The target is the large ribosomal subunit protein uL1 from Leptonema, and the binder is a minibinder of three helices.

Target sequence: MNRGKKWKAAYEKINPGELLSVEEAASKIGELSTTKFDGSVDASLKIGYKSLQNVRGIVRLPHGTGKNIRVCVIAKADKHAAAKEAGAEFVGAEDIIEKIQTEKWTDFDACIATPDMMPKIGKLGQILGRKGLMPKPKAGTVTDDVATAIKNVKAGQVEYKADKTGVVAVPVGRVSFGQEKLAENIRHLYQSIIRDKPSDAKGEYVKTLHISPTMGPALKINARNLI

Starting binder sequence: GDREELEKRIEEMKEMKESMKEELYENRDKMSEEDFENREFDAEEMYEFYVEQMRKKVEDEEMVRRFHRFFRELLREMREEFREILRQ

Every structure and every effect on binding described here was computed by a structure prediction model; nothing was measured at the bench.

## Trial 1: glutamine in place of Arg39

According to the prediction, the variant with glutamine in place of Arg39 bound the target far worse than the template, which at this stage was the starting design. Residue 39 lies on the binder's second helix. Arg39 rested against target Gly125 and hydrogen-bonded to target Gln126. Gln39 kept the hydrogen bond but lost the contact with Gly125, and the binder's Glu23 let go of that glycine too. The shorter side chain probably covered less of the surface. The starting design remained the template.

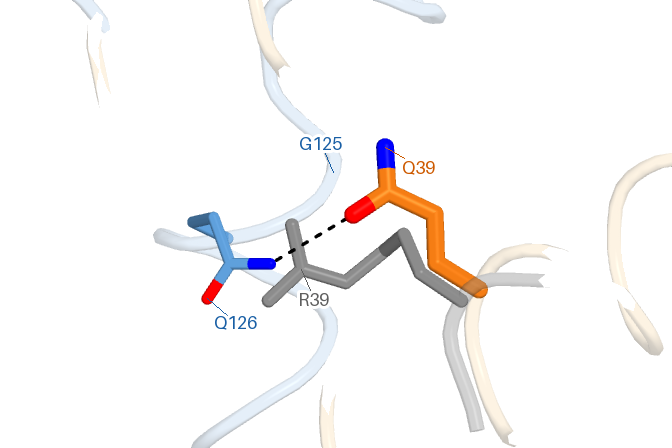
Glutamine in place of Arg39, with the old side chain in gray, the new one in orange, and target residues Gly125 and Gln126 in blue. Only one of the repeated predictions is pictured each time, with dashes for its possible hydrogen bonds; the description keeps to bonds found in a majority of the models.

## Trial 2: leucine in place of Phe70

Modeling suggested that, with leucine in place of Phe70, the binder retained its affinity for the target. Residue 70 is on the third helix, and in this template neither side chain made a lasting contact with the target. The only loss was elsewhere, where the binder's Ser19 no longer sat against target Gly122. A swap between two greasy side chains, both clear of the target, plausibly had little to disturb. The template did not change.

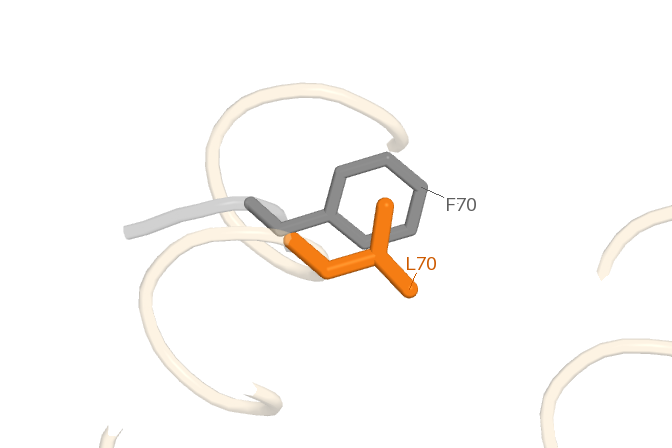
Leucine in place of Phe70, with no target residue close enough to be drawn.

## Trial 3: phenylalanine in place of Leu74

For binding to the target, phenylalanine in place of Leu74 was predicted to be harmful, and the template was kept. Residue 74 is one turn further along the third helix from residue 70. Neither the leucine nor the phenylalanine held a steady contact with the target, and no other contact was seen to change. The contacts therefore do not explain the loss.

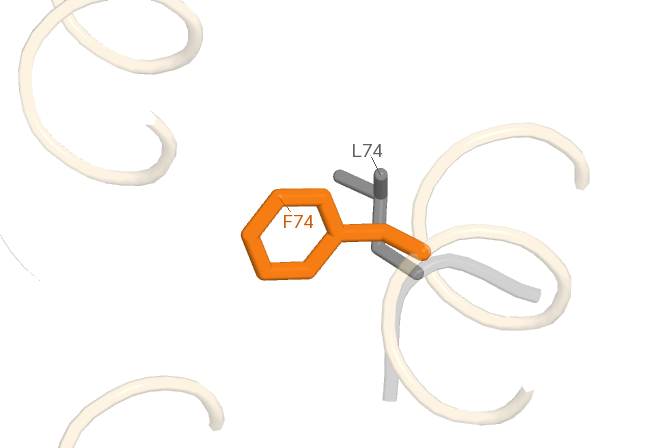
Phenylalanine in place of Leu74, with no target residue close enough to be drawn.

## Trial 4: aspartate in place of Glu34

Aspartate in place of Glu34, binder against the target: no predicted change from the template. Residue 34 is near the start of the second helix, where Glu34 made only marginal contact with target Lys164. Asp34 did the same. Both side chains are acidic, so the charge facing the lysine was preserved, which may be why the change made no difference. The starting design stayed in place.

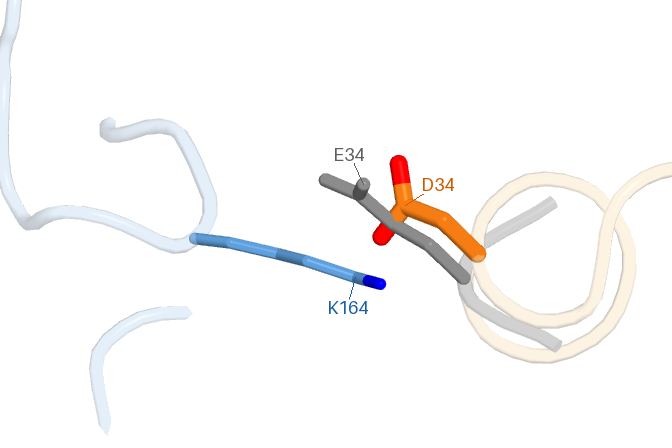
Aspartate in place of Glu34, shown beside target Lys164.

## Trial 5: threonine in place of Phe49

There was reason, from the model, to expect that threonine in place of Phe49 would make binding to the target far weaker. Phe49, on the second helix, lay against target Pro115, Pro137 and Val142. With Thr49 the model could not place the binder with confidence, so no new contacts can be described. Threonine is smaller and more polar than phenylalanine, and it probably could not fill the same nonpolar patch. The template was unchanged.

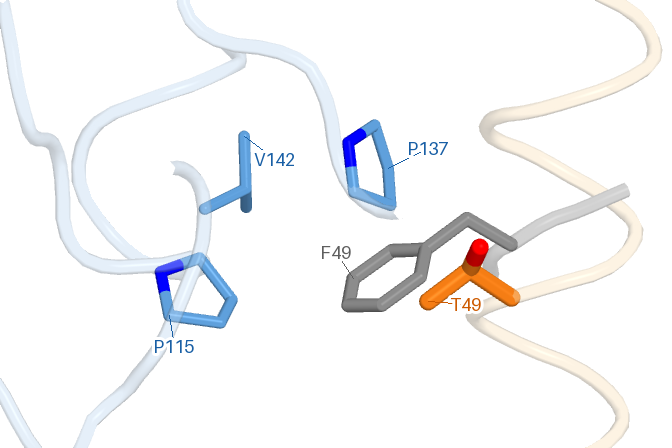
Threonine in place of Phe49, shown with target residues Pro115, Pro137 and Val142.

## Trial 6: histidine in place of Phe41

A quick pass on histidine in place of Phe41: in the prediction, it seemed to help binding. Residue 41 is on the second helix, where Phe41 had stacked against target Arg56. His41 kept that contact and added a hydrogen bond to the same arginine, perhaps because its ring is both aromatic and polar.

The binder also shifted on the target. Its Glu33 and Glu48 formed salt bridges with target Lys164 and Lys138, and Phe70 reached target Asp116, while Glu12, Glu15 and Met16 of the first helix left target Pro119. How much of the gain came from His41 itself and how much from the shift cannot be separated. The variant with His41 became the new template.

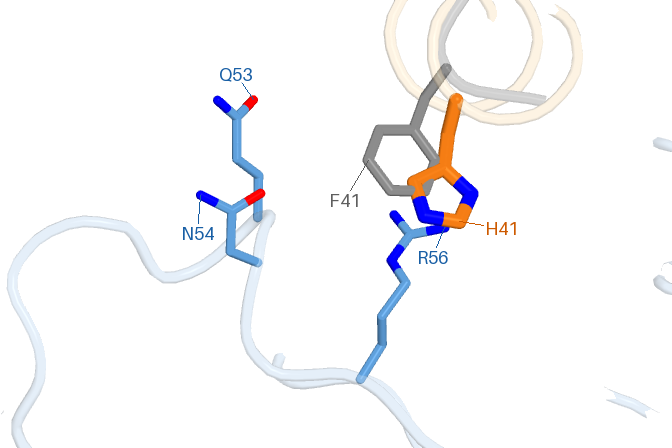
Histidine in place of Phe41, shown with target residues Gln53, Asn54 and Arg56.

## Trial 7: tyrosine in place of Glu48

According to the prediction, the variant with tyrosine in place of Glu48 bound the target far worse than the template. On the second helix, Glu48 had formed a salt bridge with target Lys138; Tyr48 found no steady partner. The binder shifted again, bringing its first helix back to target Pro119 and Met118 but giving up the Glu33 salt bridge with target Lys164 and Phe70's contacts with target Asp116 and Pro119. An uncharged tyrosine could not replace the ion pair, which may have contributed to the loss. The template with His41 was retained.

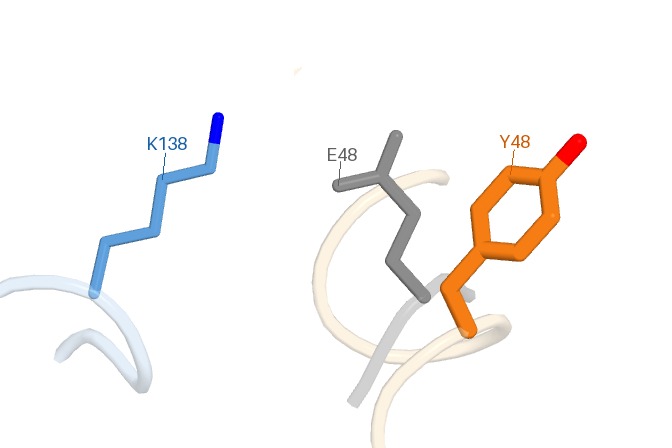
Tyrosine in place of Glu48, shown beside target Lys138.

## Trial 8: glutamine in place of Arg39, on the new template

Modeling suggested that, with glutamine in place of Arg39, the binder lost much of its affinity for the target. This was the change from trial 1, now made alongside His41. Here Arg39 had only a marginal contact with target Gln126, and the Gln39 variant gave no pose the model trusted. So slight a contact does not account for so large a loss. The template stood.

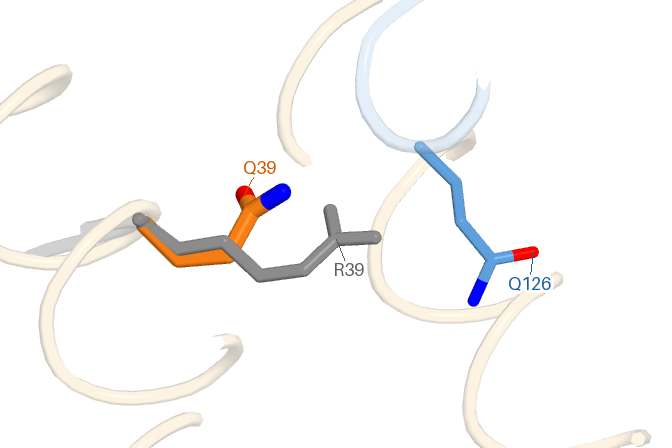
Glutamine in place of Arg39, laid onto the earlier design's pose beside target Gln126.

## Trial 9: methionine in place of Glu45

For binding to the target, methionine in place of Glu45 was predicted to be very harmful. Glu45, on the second helix, lay against target Pro137 and Lys138. Met45 touched both and target Lys136 as well, yet the nearby salt bridge between the binder's Glu48 and target Lys138 disappeared. More contact did not help, perhaps because methionine removed a negative charge from beside two lysines. The change was not carried forward.

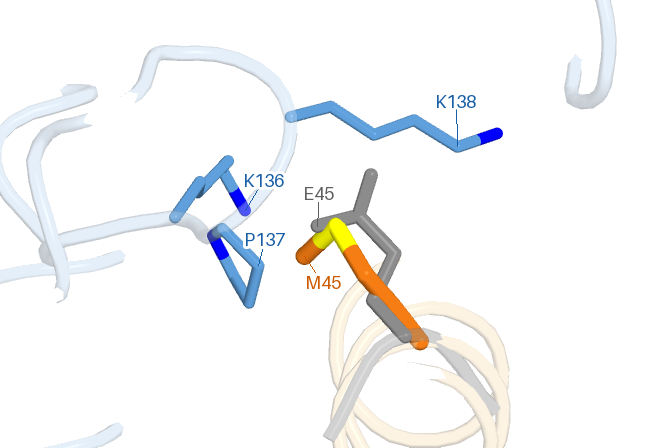
Methionine in place of Glu45, shown with target residues Lys136, Pro137 and Lys138.

## Trial 10: glutamate in place of Asp42

Glutamate in place of Asp42, binder against the target: no predicted change from the template. Residue 42 sits beside His41 on the second helix. Asp42 made a marginal contact with target Lys136, and Glu42 an equally marginal one with target Met134. Elsewhere, the binder's Glu81 lost its contact with target Gly125. One weak contact replaced another and the charge stayed the same, which fits the flat result. Asp42 remained.

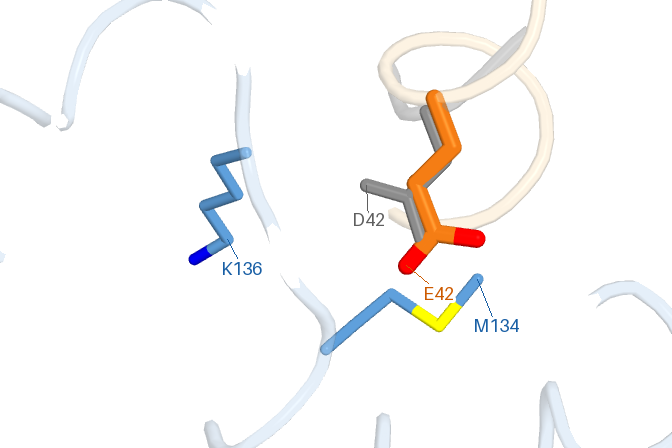
Glutamate in place of Asp42, shown with target residues Met134 and Lys136.

## Trial 11: leucine in place of Met78

There was reason, from the model, to expect that leucine in place of Met78 would make binding to the target weaker. Met78, on the third helix, only grazed target Gly122, whereas Leu78 rested firmly against it. Among the salt bridges, the binder's Glu34 gained one with target Lys161 and Glu33 lost one with target Lys164. These changes roughly balance, so the contacts do not explain the decline. Met78 was kept.

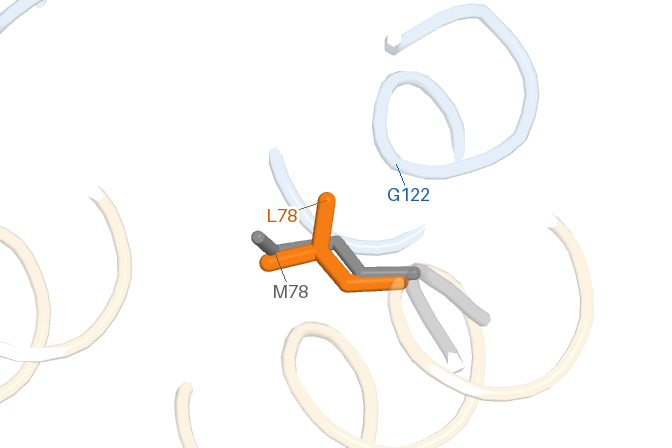
Leucine in place of Met78, shown beside target Gly122.

## Trial 12: glutamine in place of Glu77

A quick pass on glutamine in place of Glu77: it seemed binding-neutral in the prediction. Both side chains, on the third helix, lay against target Gly122. The salt bridge between the binder's Glu33 and target Lys164 was lost, as in trial 11, but this time with no predicted cost. Glutamine is nearly the same size as glutamate, and contact with a glycine probably does not depend on charge. The template was left as it was.

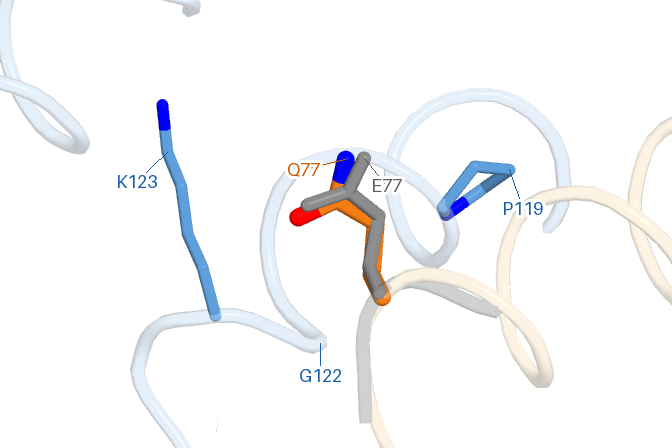
Glutamine in place of Glu77, shown with target residues Pro119, Gly122 and Lys123.

## Trial 13: methionine in place of Glu81

According to the prediction, the variant with methionine in place of Glu81 bound the target far worse than the template. Glu81, on the third helix, touched target Lys123 and Gly125, and its side chain hydrogen-bonded to the backbone of target Gln126. With Met81 the model settled on no reliable pose. Methionine has neither the charge to suit the lysine nor the polar group to make that hydrogen bond, a likely reason for the loss. Glu81 stayed.

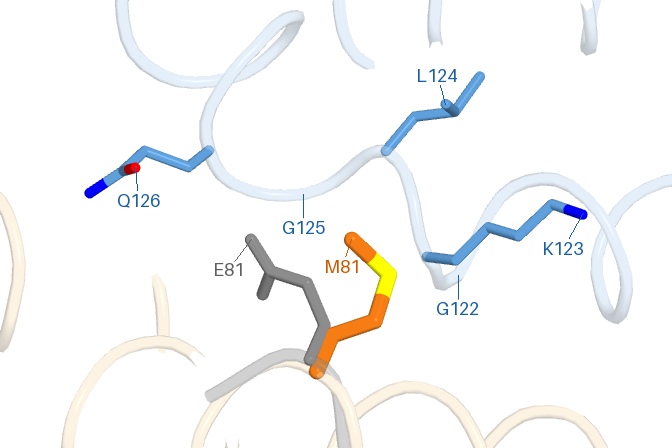
Methionine in place of Glu81, laid onto the earlier design's pose with target residues Gly122, Lys123, Leu124, Gly125 and Gln126.

## Trial 14: glutamine in place of Asp42

Modeling suggested that, with glutamine in place of Asp42, the binder gained affinity for the target. Where Asp42 had only brushed target Lys136, Gln42 lay against target Met134, and its side chain hydrogen-bonded to the backbone of target Pro135. The binder's Met46 also gained contact with target Val142.

There were losses too: Asn38's hydrogen bond to target Lys161, Glu48's salt bridge with target Lys138, and Leu74's contact with target Met118. Length alone is unlikely to explain the gain, since the similarly long glutamate of trial 10 changed nothing; the neutral amide may have suited this spot better. The variant with His41 and Gln42 became the template.

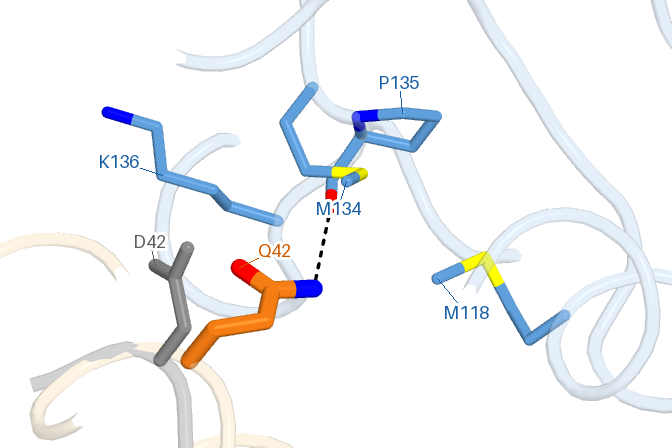
Glutamine in place of Asp42, shown with target residues Met118, Met134, Pro135 and Lys136.

## Trial 15: histidine in place of Glu45

For binding to the target, histidine in place of Glu45 was predicted to be very harmful. His45 kept the contact with target Lys138 but lost the one with target Pro137, and the neighboring Gln42 lost its hydrogen bond to the backbone of target Pro135. As with methionine in trial 9, the acidic group beside the target's lysines was gone, which may be the common cause. Glu45 was retained.

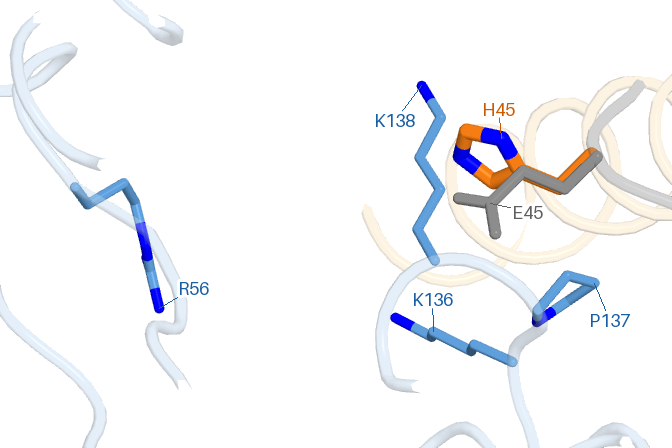
Histidine in place of Glu45, shown with target residues Arg56, Lys136, Pro137 and Lys138.

## Trial 16: isoleucine in place of Asn38

Isoleucine in place of Asn38, binder against the target: a large predicted regression from the template. Asn38, on the second helix, had only a faint contact with target Gly129, and Ile38 had no steady one. The larger effects lay elsewhere. The binder shifted, its first helix returned to target Pro119, Gln42 lost its hydrogen bond to target Pro135, and Phe70 left target Pro115 and Asp116. Those distant losses probably mattered more than the faint contact at residue 38. Asn38 was kept.

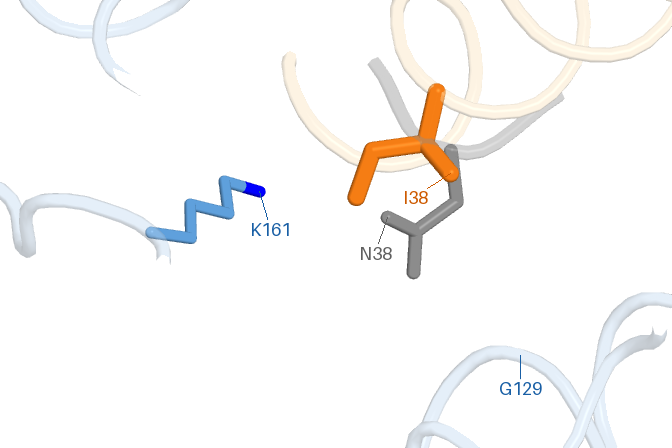
Isoleucine in place of Asn38, shown with target residues Gly129 and Lys161.

## Trial 17: arginine in place of Phe49

There was reason, from the model, to expect that arginine in place of Phe49 would make binding to the target far weaker. Phe49 still lay against target Pro115, Pro137 and Val142, and with Arg49 the model again found no dependable pose. A charged side chain is probably a poor match for that nonpolar patch, just as the small, polar threonine seemed to be in trial 5. The template held.

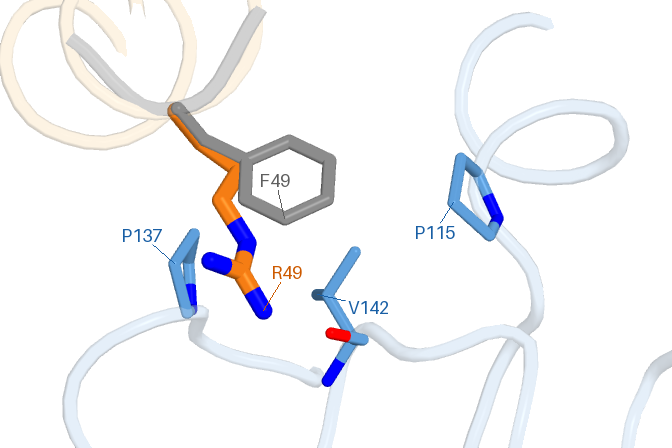
Arginine in place of Phe49, laid onto the earlier design's pose with target residues Pro115, Pro137 and Val142.

## Trial 18: arginine in place of Gln42

A quick pass on arginine in place of Gln42: it seemed to hurt binding badly in the prediction. Arg42 still lay against target Met134 but lost the hydrogen bond to the backbone of target Pro135. The binder shifted, regaining first-helix contacts with target Pro119 and Met118 while Phe70 lost target Pro115, Asp116 and Pro119. A positive charge close to target Lys136 may have been unwelcome. Gln42 stayed.

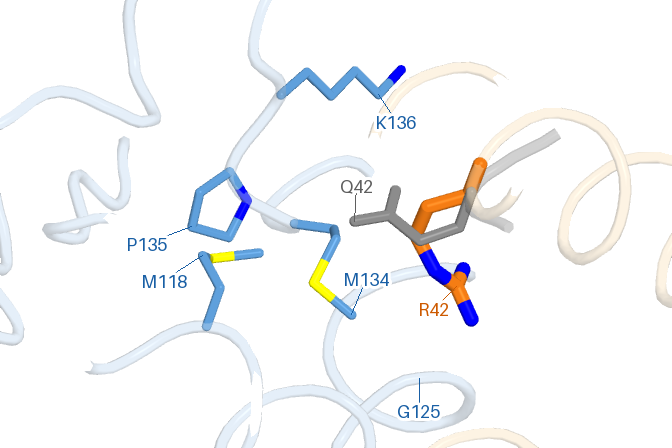
Arginine in place of Gln42, shown with target residues Met118, Gly125, Met134, Pro135 and Lys136.

## The best design

The best design overall was the template from trial 14, which differs from the start by His41 and Gln42. It was predicted to bind far better than the starting design.

Final binder sequence: GDREELEKRIEEMKEMKESMKEELYENRDKMSEEDFENREHQAEEMYEFYVEQMRKKVEDEEMVRRFHRFFRELLREMREEFREILRQ

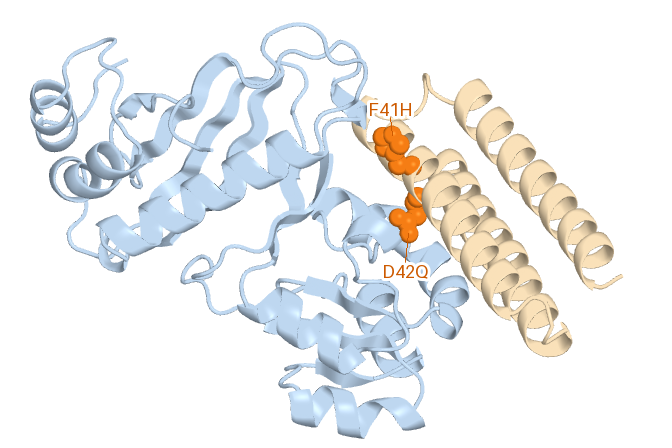
The whole final complex, with the target in pale blue, the binder in pale orange, and the side chains that differ from the start as orange spheres.

## What this target wants from a binder

The predictions favor a binder that uses its second and third helices. At the center, position 49 needs a large aromatic side chain against target Pro115, Pro137 and Val142; both threonine and arginine failed there in the model. Met46 supports the same patch, and Tyr50 hydrogen-bonds to the backbone of target Pro115, though neither was varied.

Around that patch the target is rich in lysine, and acidic side chains are favored at several positions. Glu45 beside target Pro137 and Lys138 tolerated neither methionine nor histidine, and Glu81 near target Lys123 and Gln126 did not tolerate methionine. Tyrosine was also costly at position 48, although the salt bridge there was absent from the best design, so its importance is uncertain.

Acid is not the answer everywhere. At position 42, neutral glutamine was favored over aspartate, glutamate did no better than aspartate, and arginine was poor. At position 41, histidine was favored facing target Arg56, though the accompanying shift of the binder clouds the reason. Arg39 is best kept, since glutamine lost heavily on two templates, and Asn38 should not become isoleucine.

On the third helix, Phe70, Leu74 and Met78 form a greasy face toward target Pro115, Pro119 and Gly122. Leu74 and Met78 were each predicted to be better than the one alternative tried. Leucine was harmless at position 70, but only in a pose where that residue did not reach the target. Aspartate at position 34 and glutamine at position 77 were also tolerated.

What to avoid, then, is a small or charged residue at position 49, loss of the acid at 45 or 81, and positive charge at 42. Added contact is not enough by itself: methionine at position 45 touched more of the target and was still predicted to bind far worse.